# Side-chain recognition in a minibinder against a SiaC family protein

The target was a SiaC family regulatory phosphoprotein from Cytophagales.

Target sequence: MKILYLEATQDTPKVMLNKKEGVFEISGRSILEDTESFYNPVMEWLEQYRQEPSPTTLFSFKFKYFNSSTSKIIYNIFDVLKDIPGIQVEWCYHKDDDDILEAGQEFEEELEMKFLYKEI

Starting binder sequence: NNNRIVYSFRALMFVIRILQQNFEMLKEEYKDVDSEEAKEMQEEFLKELEELENAEESPELQEQLEDLEEFYQEILALLRKKQAEQQAQQ

Here is the predicted structure of the unmutated complex.
């Protein structure tokens, strides 16, 4: 599979999806208006990945901030991820950012998934 | 709109809660911006948000939420502009 690497900007997160090296990360700020155009390549990559996933997958989310449009996309990302055998989601939050921690807990509850929480 | 994602009512109600949280953070971050236009937009936004928070399931809900998300972005853009103008005067 090709690596999907998107460099972070002020308004968009870093995306690093590398099956060969076992790296799965989305990190930074996601405050753009046109979330579907940005995240469509991510969704396409994940649809391909789930056809032949690695035995284990640790997927890290390190958001500093995200808007509601992004939360809709995150919901769909988790919907894909929860069907992947061996998936483990790592939800990272900064010590002083109770809102990010609480958002992860809400996703976990809504999707009926189990996350690993990591303070960063 | 060939790649439009369609969301369930449950997902939309969750996203509305996130938008409400975003709005509370926006108000706090820009509390020192002195703009009547921004205050009026924030008041209208809150009214529309409260309507969506109490909405029943309908085929129009996703579009209504997307319109409100666009309105949020307009408010944010105005607040950033006014904040920058206020800081440049110091």
């Amino acid at each position: 599979m090709k690596i999907l690497y998107l460099e972070a900007t002020q308004d968009t997160p870093k995306v690093m999806l590398n099956k060969k090296e076992g790296v799965f990360e989305i990190s930074g700020r996601s405050i753009l208006e046109d979330t579907e155009s940005f995240y469509n390549p991510v969704m396409e990559w994940l649809e391909q990945y789930r056809q032949e996933p690695s035995p284990t997958t640790l997927f890290s989310f390190k958001f500093k901030y995200f808007n509601s449009s992004t939360s809709k996309i995150i919901y769909n990302i988790f919907d894909v991820l929860k069907d992947i055998p061996g998936i483990q989601v790592e939800w990272c939050y900064h010590k002083d950012d109770d809102d990010i921690l609480e958002a992860g807990q809400e996703f976990e509850e809504e999707l009926e998934m189990k996350f690993l929480y990591k303070e960063i | 709109n060939n790649n439009r994602i369609v969301y369930s009512f449950r997902a939309l109600m969750f996203v509305i809660r996130i938008l409400q949280q975003n709005f509370e953070m926006l108000k706090e971050e820009y509390k020192d911006v002195d703009s009547e236009e921004a205050k009026e937009m924030q008041e209208e936004f809150l009214k529309e948000l409260e309507e969506l928070e109490n909405a029943e399931e309908s085929p129009e809900l996703q579009e209504q939420l997307e319109d409100l998300e666009e309105f949020y972005q307009e408010i944010l853009a105005l607040l950033r502009k006014k904040q920058a103008e206020q800081q440049a005067q110091q």

All structures and effects on binding described here were computed predictions, not measurements.

1. The first candidate had lysine in place of Gln21, a residue in binder helix 1 that hydrogen-bonded to target Glu106. Against the target, it was predicted to perform better than the starting design, and the edit was kept. Lys21 lay against Glu106 and formed a salt bridge with it, so a positive charge probably suited this acidic surface better than a neutral amide.

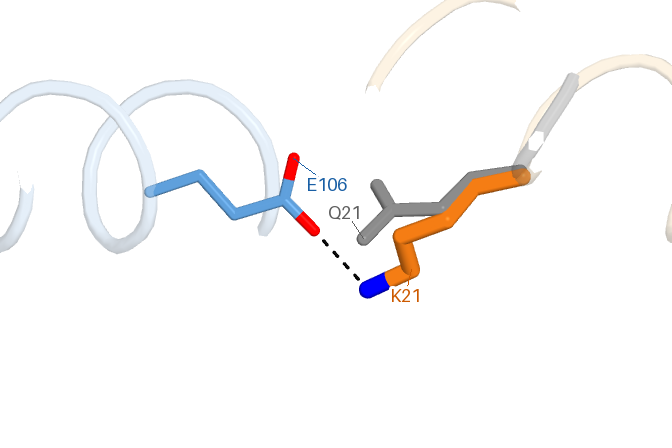
Lysine in place of Gln21 near target Glu106, with the old binder laid onto the new pose, the old side chain gray, the new one orange and target residues blue. Here and below, any dashes link polar atoms that lie close in one sampled model; the discussion ignores those that don't recur across predictions.

2. Phenylalanine was tried in place of Leu12, which grazed target Lys72 from helix 1. Placed in the best design so far, the edit shifted predicted binding very unfavorably and was dropped. The binder could no longer be positioned reliably, which left no contacts to explain the loss.

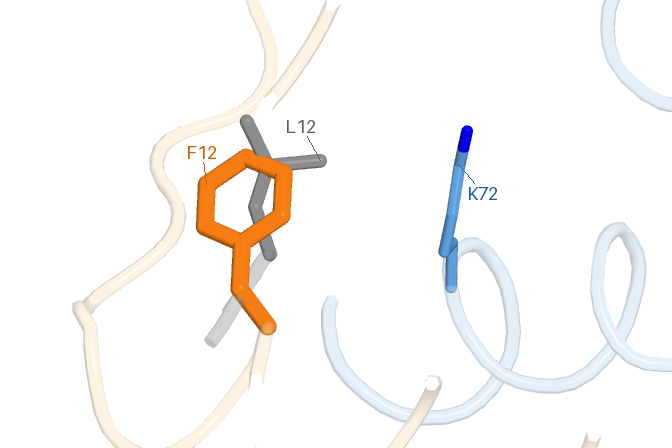
Phenylalanine in place of Leu12, with target Lys72.

3. Tyrosine was put in place of the binder's Leu65, a helix 3 residue that also only brushed target Lys72. With this edit, predicted affinity fell sharply, and leucine stayed. The modelled complex was too uncertain to interpret, though a rigid aromatic ring may have fitted poorly in the leucine's space.

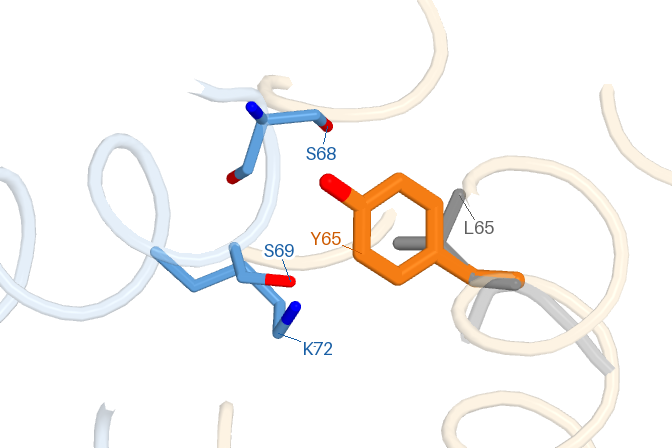
Tyrosine in place of Leu65, laid onto the earlier design's pose, with target Ser68, Ser69 and Lys72.

4. This candidate carried methionine in place of Ala11, which rested against target Tyr75 from helix 1. It was predicted to perform better than the best design so far and replaced it. Met11 reached target Lys72 as well as Tyr75, suggesting that its flexible, nonpolar chain covered surface beyond alanine's reach. Elsewhere, binder Arg17 gained a salt bridge to target Glu106 and binder Asn22 a hydrogen bond to the backbone of target Phe66, while some contacts near the binder's N-terminus were lost.

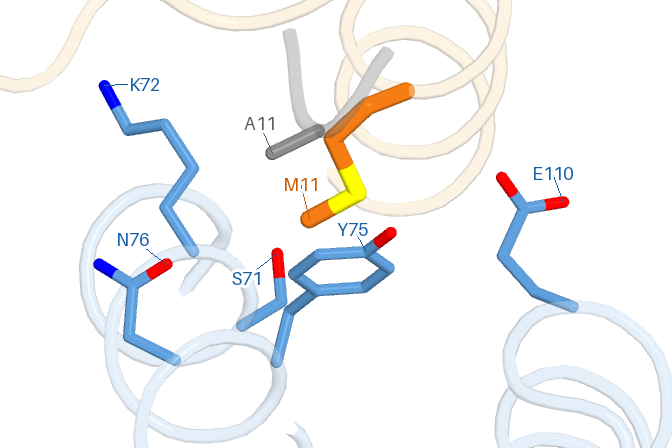
Methionine in place of Ala11, with target Ser71, Lys72, Tyr75, Asn76 and Glu110.

5. Valine was tried in place of Arg10, a helix 1 residue that touched target Glu110 and formed a salt bridge with it. The edit shifted predicted binding unfavorably and was not kept. Val10 lay against target Glu106 in an altered pose, and binder Phe14 and Val15 lost their contacts with target Phe107 and Lys72, respectively. The charge pair may have helped hold the helix in position.

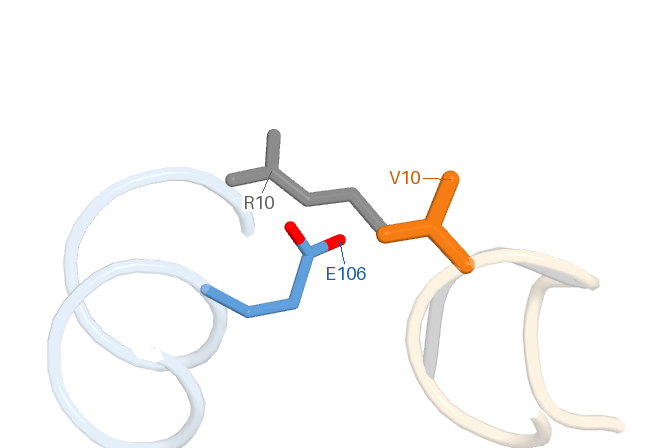
Valine in place of Arg10 near target Glu106, with the old binder laid onto the new pose.

6. Valine was put in place of Leu19, which leaned on target Ser68 from helix 1. With this edit, computed affinity fell steeply, so leucine was retained. Val19 hardly reached Ser68, the binder moved, and its Arg10 lost the salt bridge to target Glu110. The shorter, beta-branched side chain apparently could not support the same arrangement.

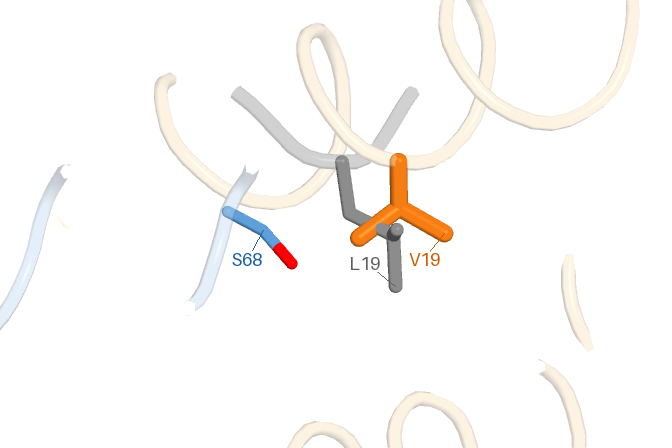
Valine in place of Leu19, with target Ser68.

7. The next candidate had arginine in place of Ala77, a helix 3 residue with no consistent contact to the target. It was predicted to outperform the best design so far and was carried forward. Arg77 formed a salt bridge with target Glu33, while binder Tyr7 gained contacts with target Lys72 and Tyr75. The long, basic side chain probably helped by extending the interface along an acidic target loop.

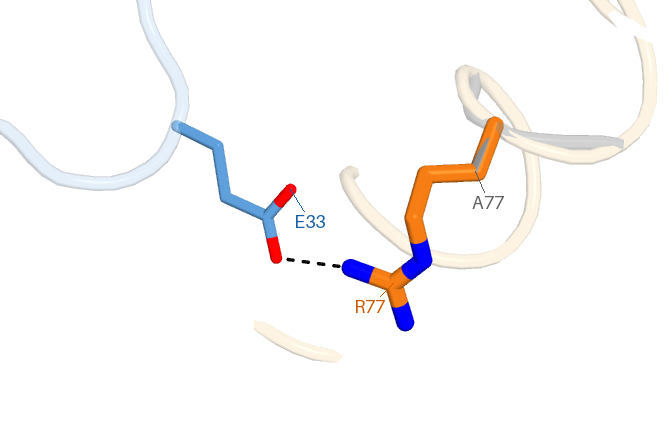
Arginine in place of Ala77 near target Glu33, with the old binder laid onto the new pose.

8. Tyrosine was tried in place of Arg10, which by then formed salt bridges with target Glu106, Glu109 and Glu110. The edit caused a large unfavorable shift in modelled binding and was discarded. Tyr10 found no lasting partner on the target. Together with the valine result, this suggested that the glutamate cluster favored a positive charge over a neutral side chain, small or large.

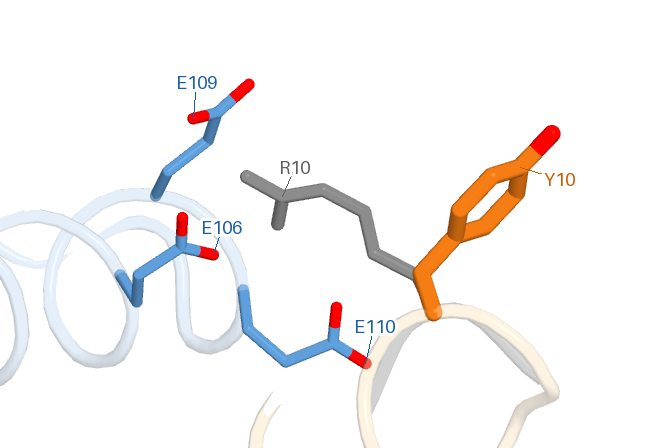
Tyrosine in place of Arg10, with target Glu106, Glu109 and Glu110.

9. Tryptophan was put in place of Phe14, which sat in helix 1 against target Ala103, Glu106 and Phe107. With this edit, predicted affinity fell greatly, and phenylalanine stayed. Trp14 kept those contacts, touched target Ser71 and hydrogen-bonded to Glu106, but binder Tyr7 lost its hydrogen bond to target Asn76 and binder Arg10 its salt bridge to Glu106. The larger ring may have made room for itself at its neighbors' expense.

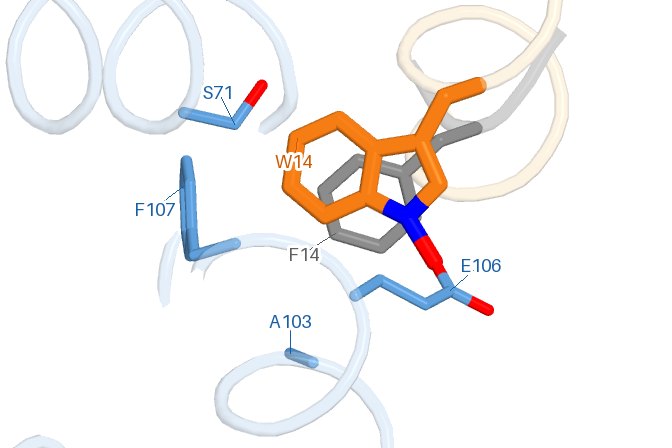
Tryptophan in place of Phe14, with target Ser71, Ala103, Glu106 and Phe107.

10. This candidate carried glutamate in place of Ile18, a helix 1 residue in contact with target Phe66 and Ser68. It was predicted to perform far worse than the best design so far and was set aside. No dependable arrangement of the complex emerged. One plausible cause was the cost of burying a carboxylate where a nonpolar side chain had been.

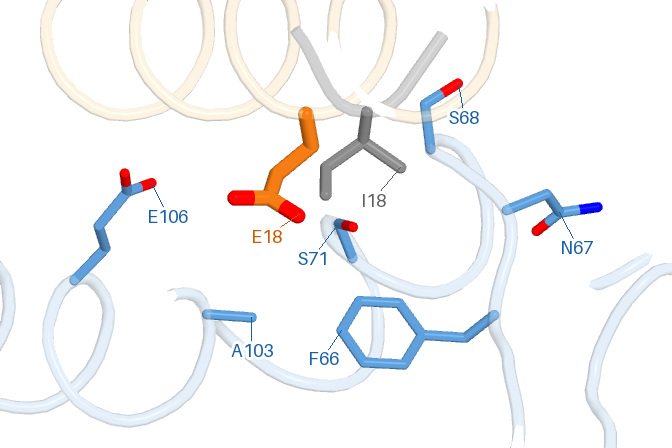
Glutamate in place of Ile18, with target Phe66, Asn67, Ser68, Ser71, Ala103 and Glu106.

11. Valine was tried in place of Ile5, which touched target Asn76 from the binder's N-terminal loop. The edit moved predicted binding in an unfavorable direction and was dropped. Val5 only skimmed Asn76, so isoleucine's extra carbon seemed to supply useful reach.

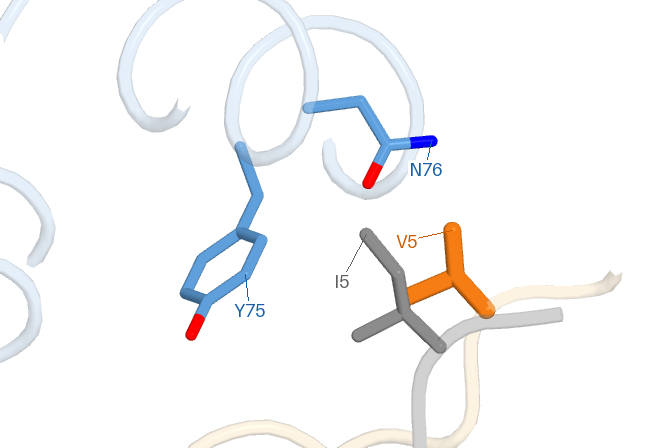
Valine in place of Ile5, with target Tyr75 and Asn76.

12. Asparagine was put in place of Gln73, which lay against target Glu33 from helix 3. With this edit, predicted affinity rose sharply, and the candidate became the best design so far. Asn73 still lay against Glu33, and binder Tyr7 lost a hydrogen bond to the backbone of target Lys72. The shorter amide may have fitted more easily, but the contacts did not explain the gain.

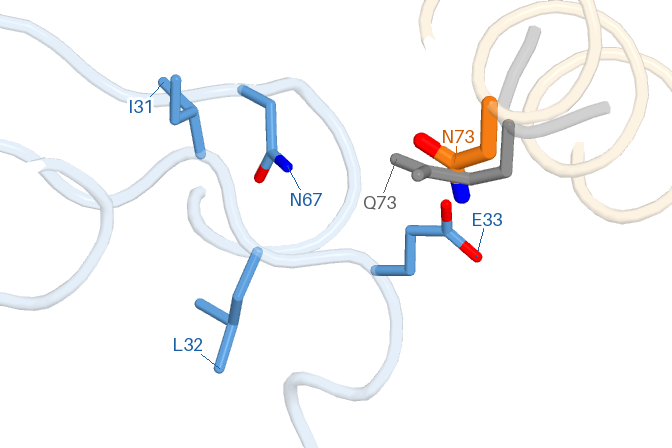
Asparagine in place of Gln73, with target Ile31, Leu32, Glu33 and Asn67.

13. The next candidate had lysine in place of Arg17, a helix 1 residue that formed a salt bridge with target Glu106. It was predicted to perform about on par with the best design so far, which remained unchanged. Lys17 paired with target Glu102 instead, apparently exchanging the salt bridge for a comparable one.

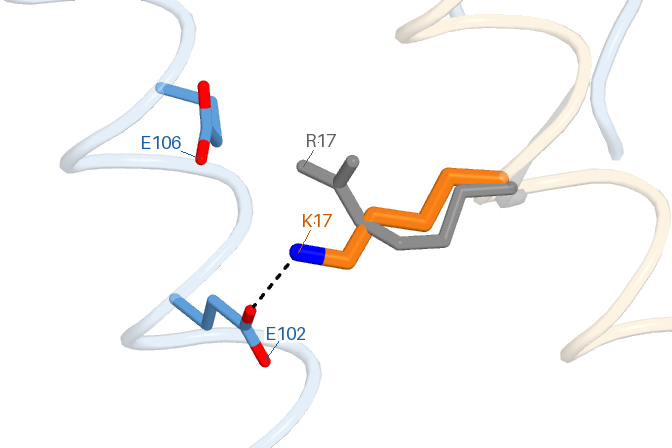
Lysine in place of Arg17, with target Glu102 and Glu106.

14. Leucine was tried in place of the binder's Glu69 in helix 3. The glutamate had nestled against target Ser68 and Ser69, hydrogen-bonding to the former and to the backbone of the latter, and had formed a salt bridge with target Lys72. The edit shifted computed binding very unfavorably and was rejected. The binder's placement became uncertain, plausibly because leucine could make none of those polar interactions.

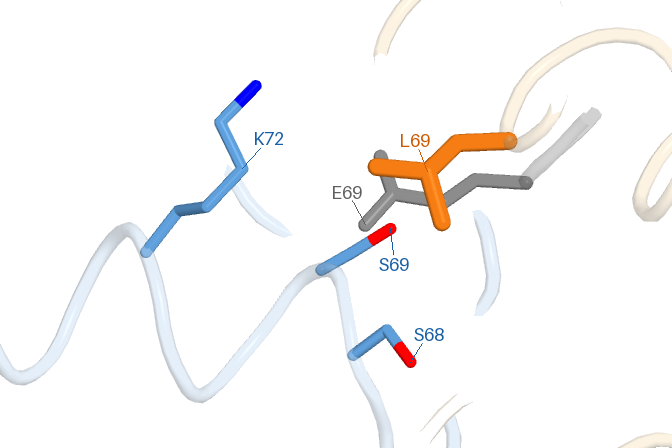
Leucine in place of Glu69, with target Ser68, Ser69 and Lys72.

15. Serine was then put in place of the same Glu69, the partner of target Ser68, Ser69 and Lys72. With this edit, predicted affinity fell steeply, and glutamate was retained. The new serine hydrogen-bonded to target Ser68 but kept none of the other contacts. Polarity alone thus seemed insufficient without glutamate's length and charge.

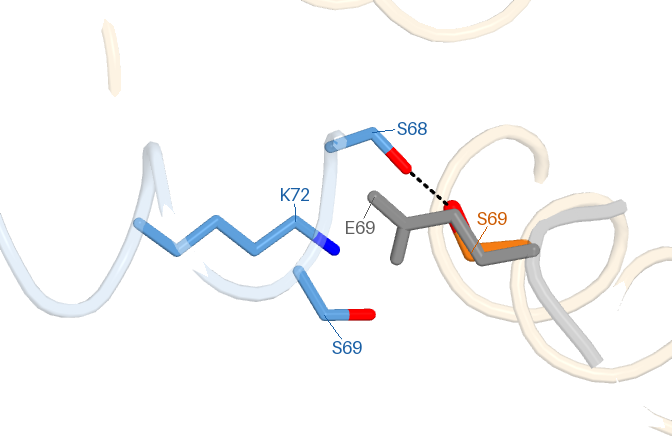
Serine in place of Glu69, with target Ser68, Ser69 and Lys72.

16. This candidate carried arginine in place of Lys21, which at this stage touched target Asp99 and formed salt bridges with it and with target Glu102. It was predicted to perform worse than the best design so far, so lysine stayed. Arg21 held on to Asp99 but lost Glu102. Lysine's compact charged tip may have fitted better between these carboxylates than arginine's broad, flat one.

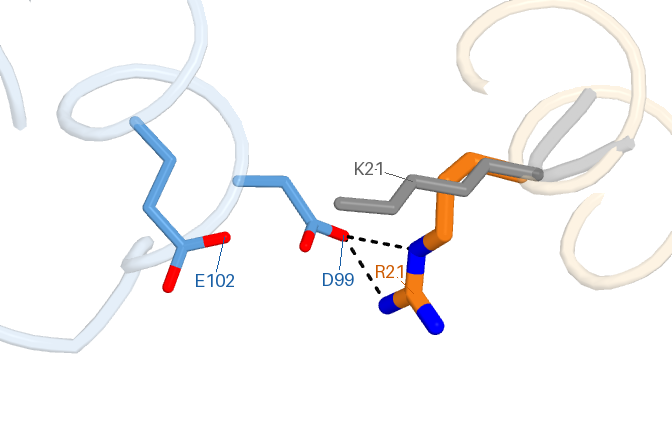
Arginine in place of Lys21, with target Asp99 and Glu102.

17. Tryptophan in place of Phe14 was tried again, now with Asn73 in the binder and the phenylalanine still against target Ala103, Glu106 and Phe107. The edit shifted predicted binding unfavorably, though less than before, and was not kept. Trp14 again added target Ser71 to those contacts, and this time binder Ile18 lost touch with target Phe66. Both results were consistent with crowding by the larger ring.

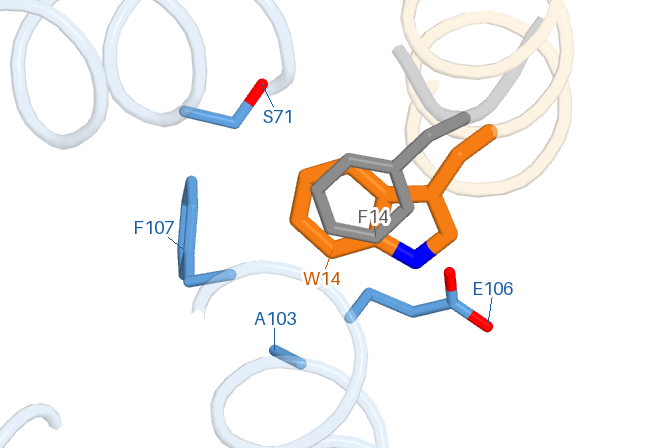
Tryptophan in place of Phe14, with target Ser71, Ala103, Glu106 and Phe107.

The best design overall was candidate 12, which combined Met11, Lys21, Asn73 and Arg77. It was predicted to bind far better than the starting design, and its interface was modelled with confidence.

Final binder sequence: NNNRIVYSFRMLMFVIRILQKNFEMLKEEYKDVDSEEAKEMQEEFLKELEELENAEESPELQEQLEDLEEFYNEILRLLRKKQAEQQAQQ

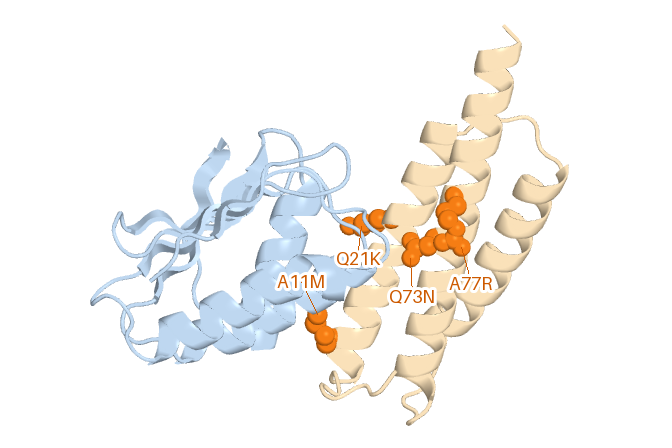
The whole final complex, with the target pale blue, the binder pale orange and the side chains that differ from the start as orange spheres.

For this target, the predictions favored a nonpolar face on binder helix 1 with closely matched side-chain sizes: methionine at 11 against target Tyr75, phenylalanine at 14 against target Ala103 and Phe107, and Val15, Ile18 and Leu19 around target Ser68. Binder Asn22 added hydrogen bonds to target Tyr65 and the nearby backbone, while binder Ile5 and Tyr7 engaged target Asn76.

Beside that face, they favored positive charges toward the acidic stretch from target Asp99 to Glu110: lysine at 21, arginine or lysine at 17, and arginine at 10, although Arg10 was not among the final model's contacts. On helix 3 they favored glutamate at 69 for target Ser68, Ser69 and Lys72, with asparagine at 73 and arginine at 77 for target Glu33. They weighed against aromatic replacements for binder Leu12 and Leu65, a larger ring at 14, shorter side chains at 5 and 19, a negative charge at 18, and removal of the charge at 10 or 69.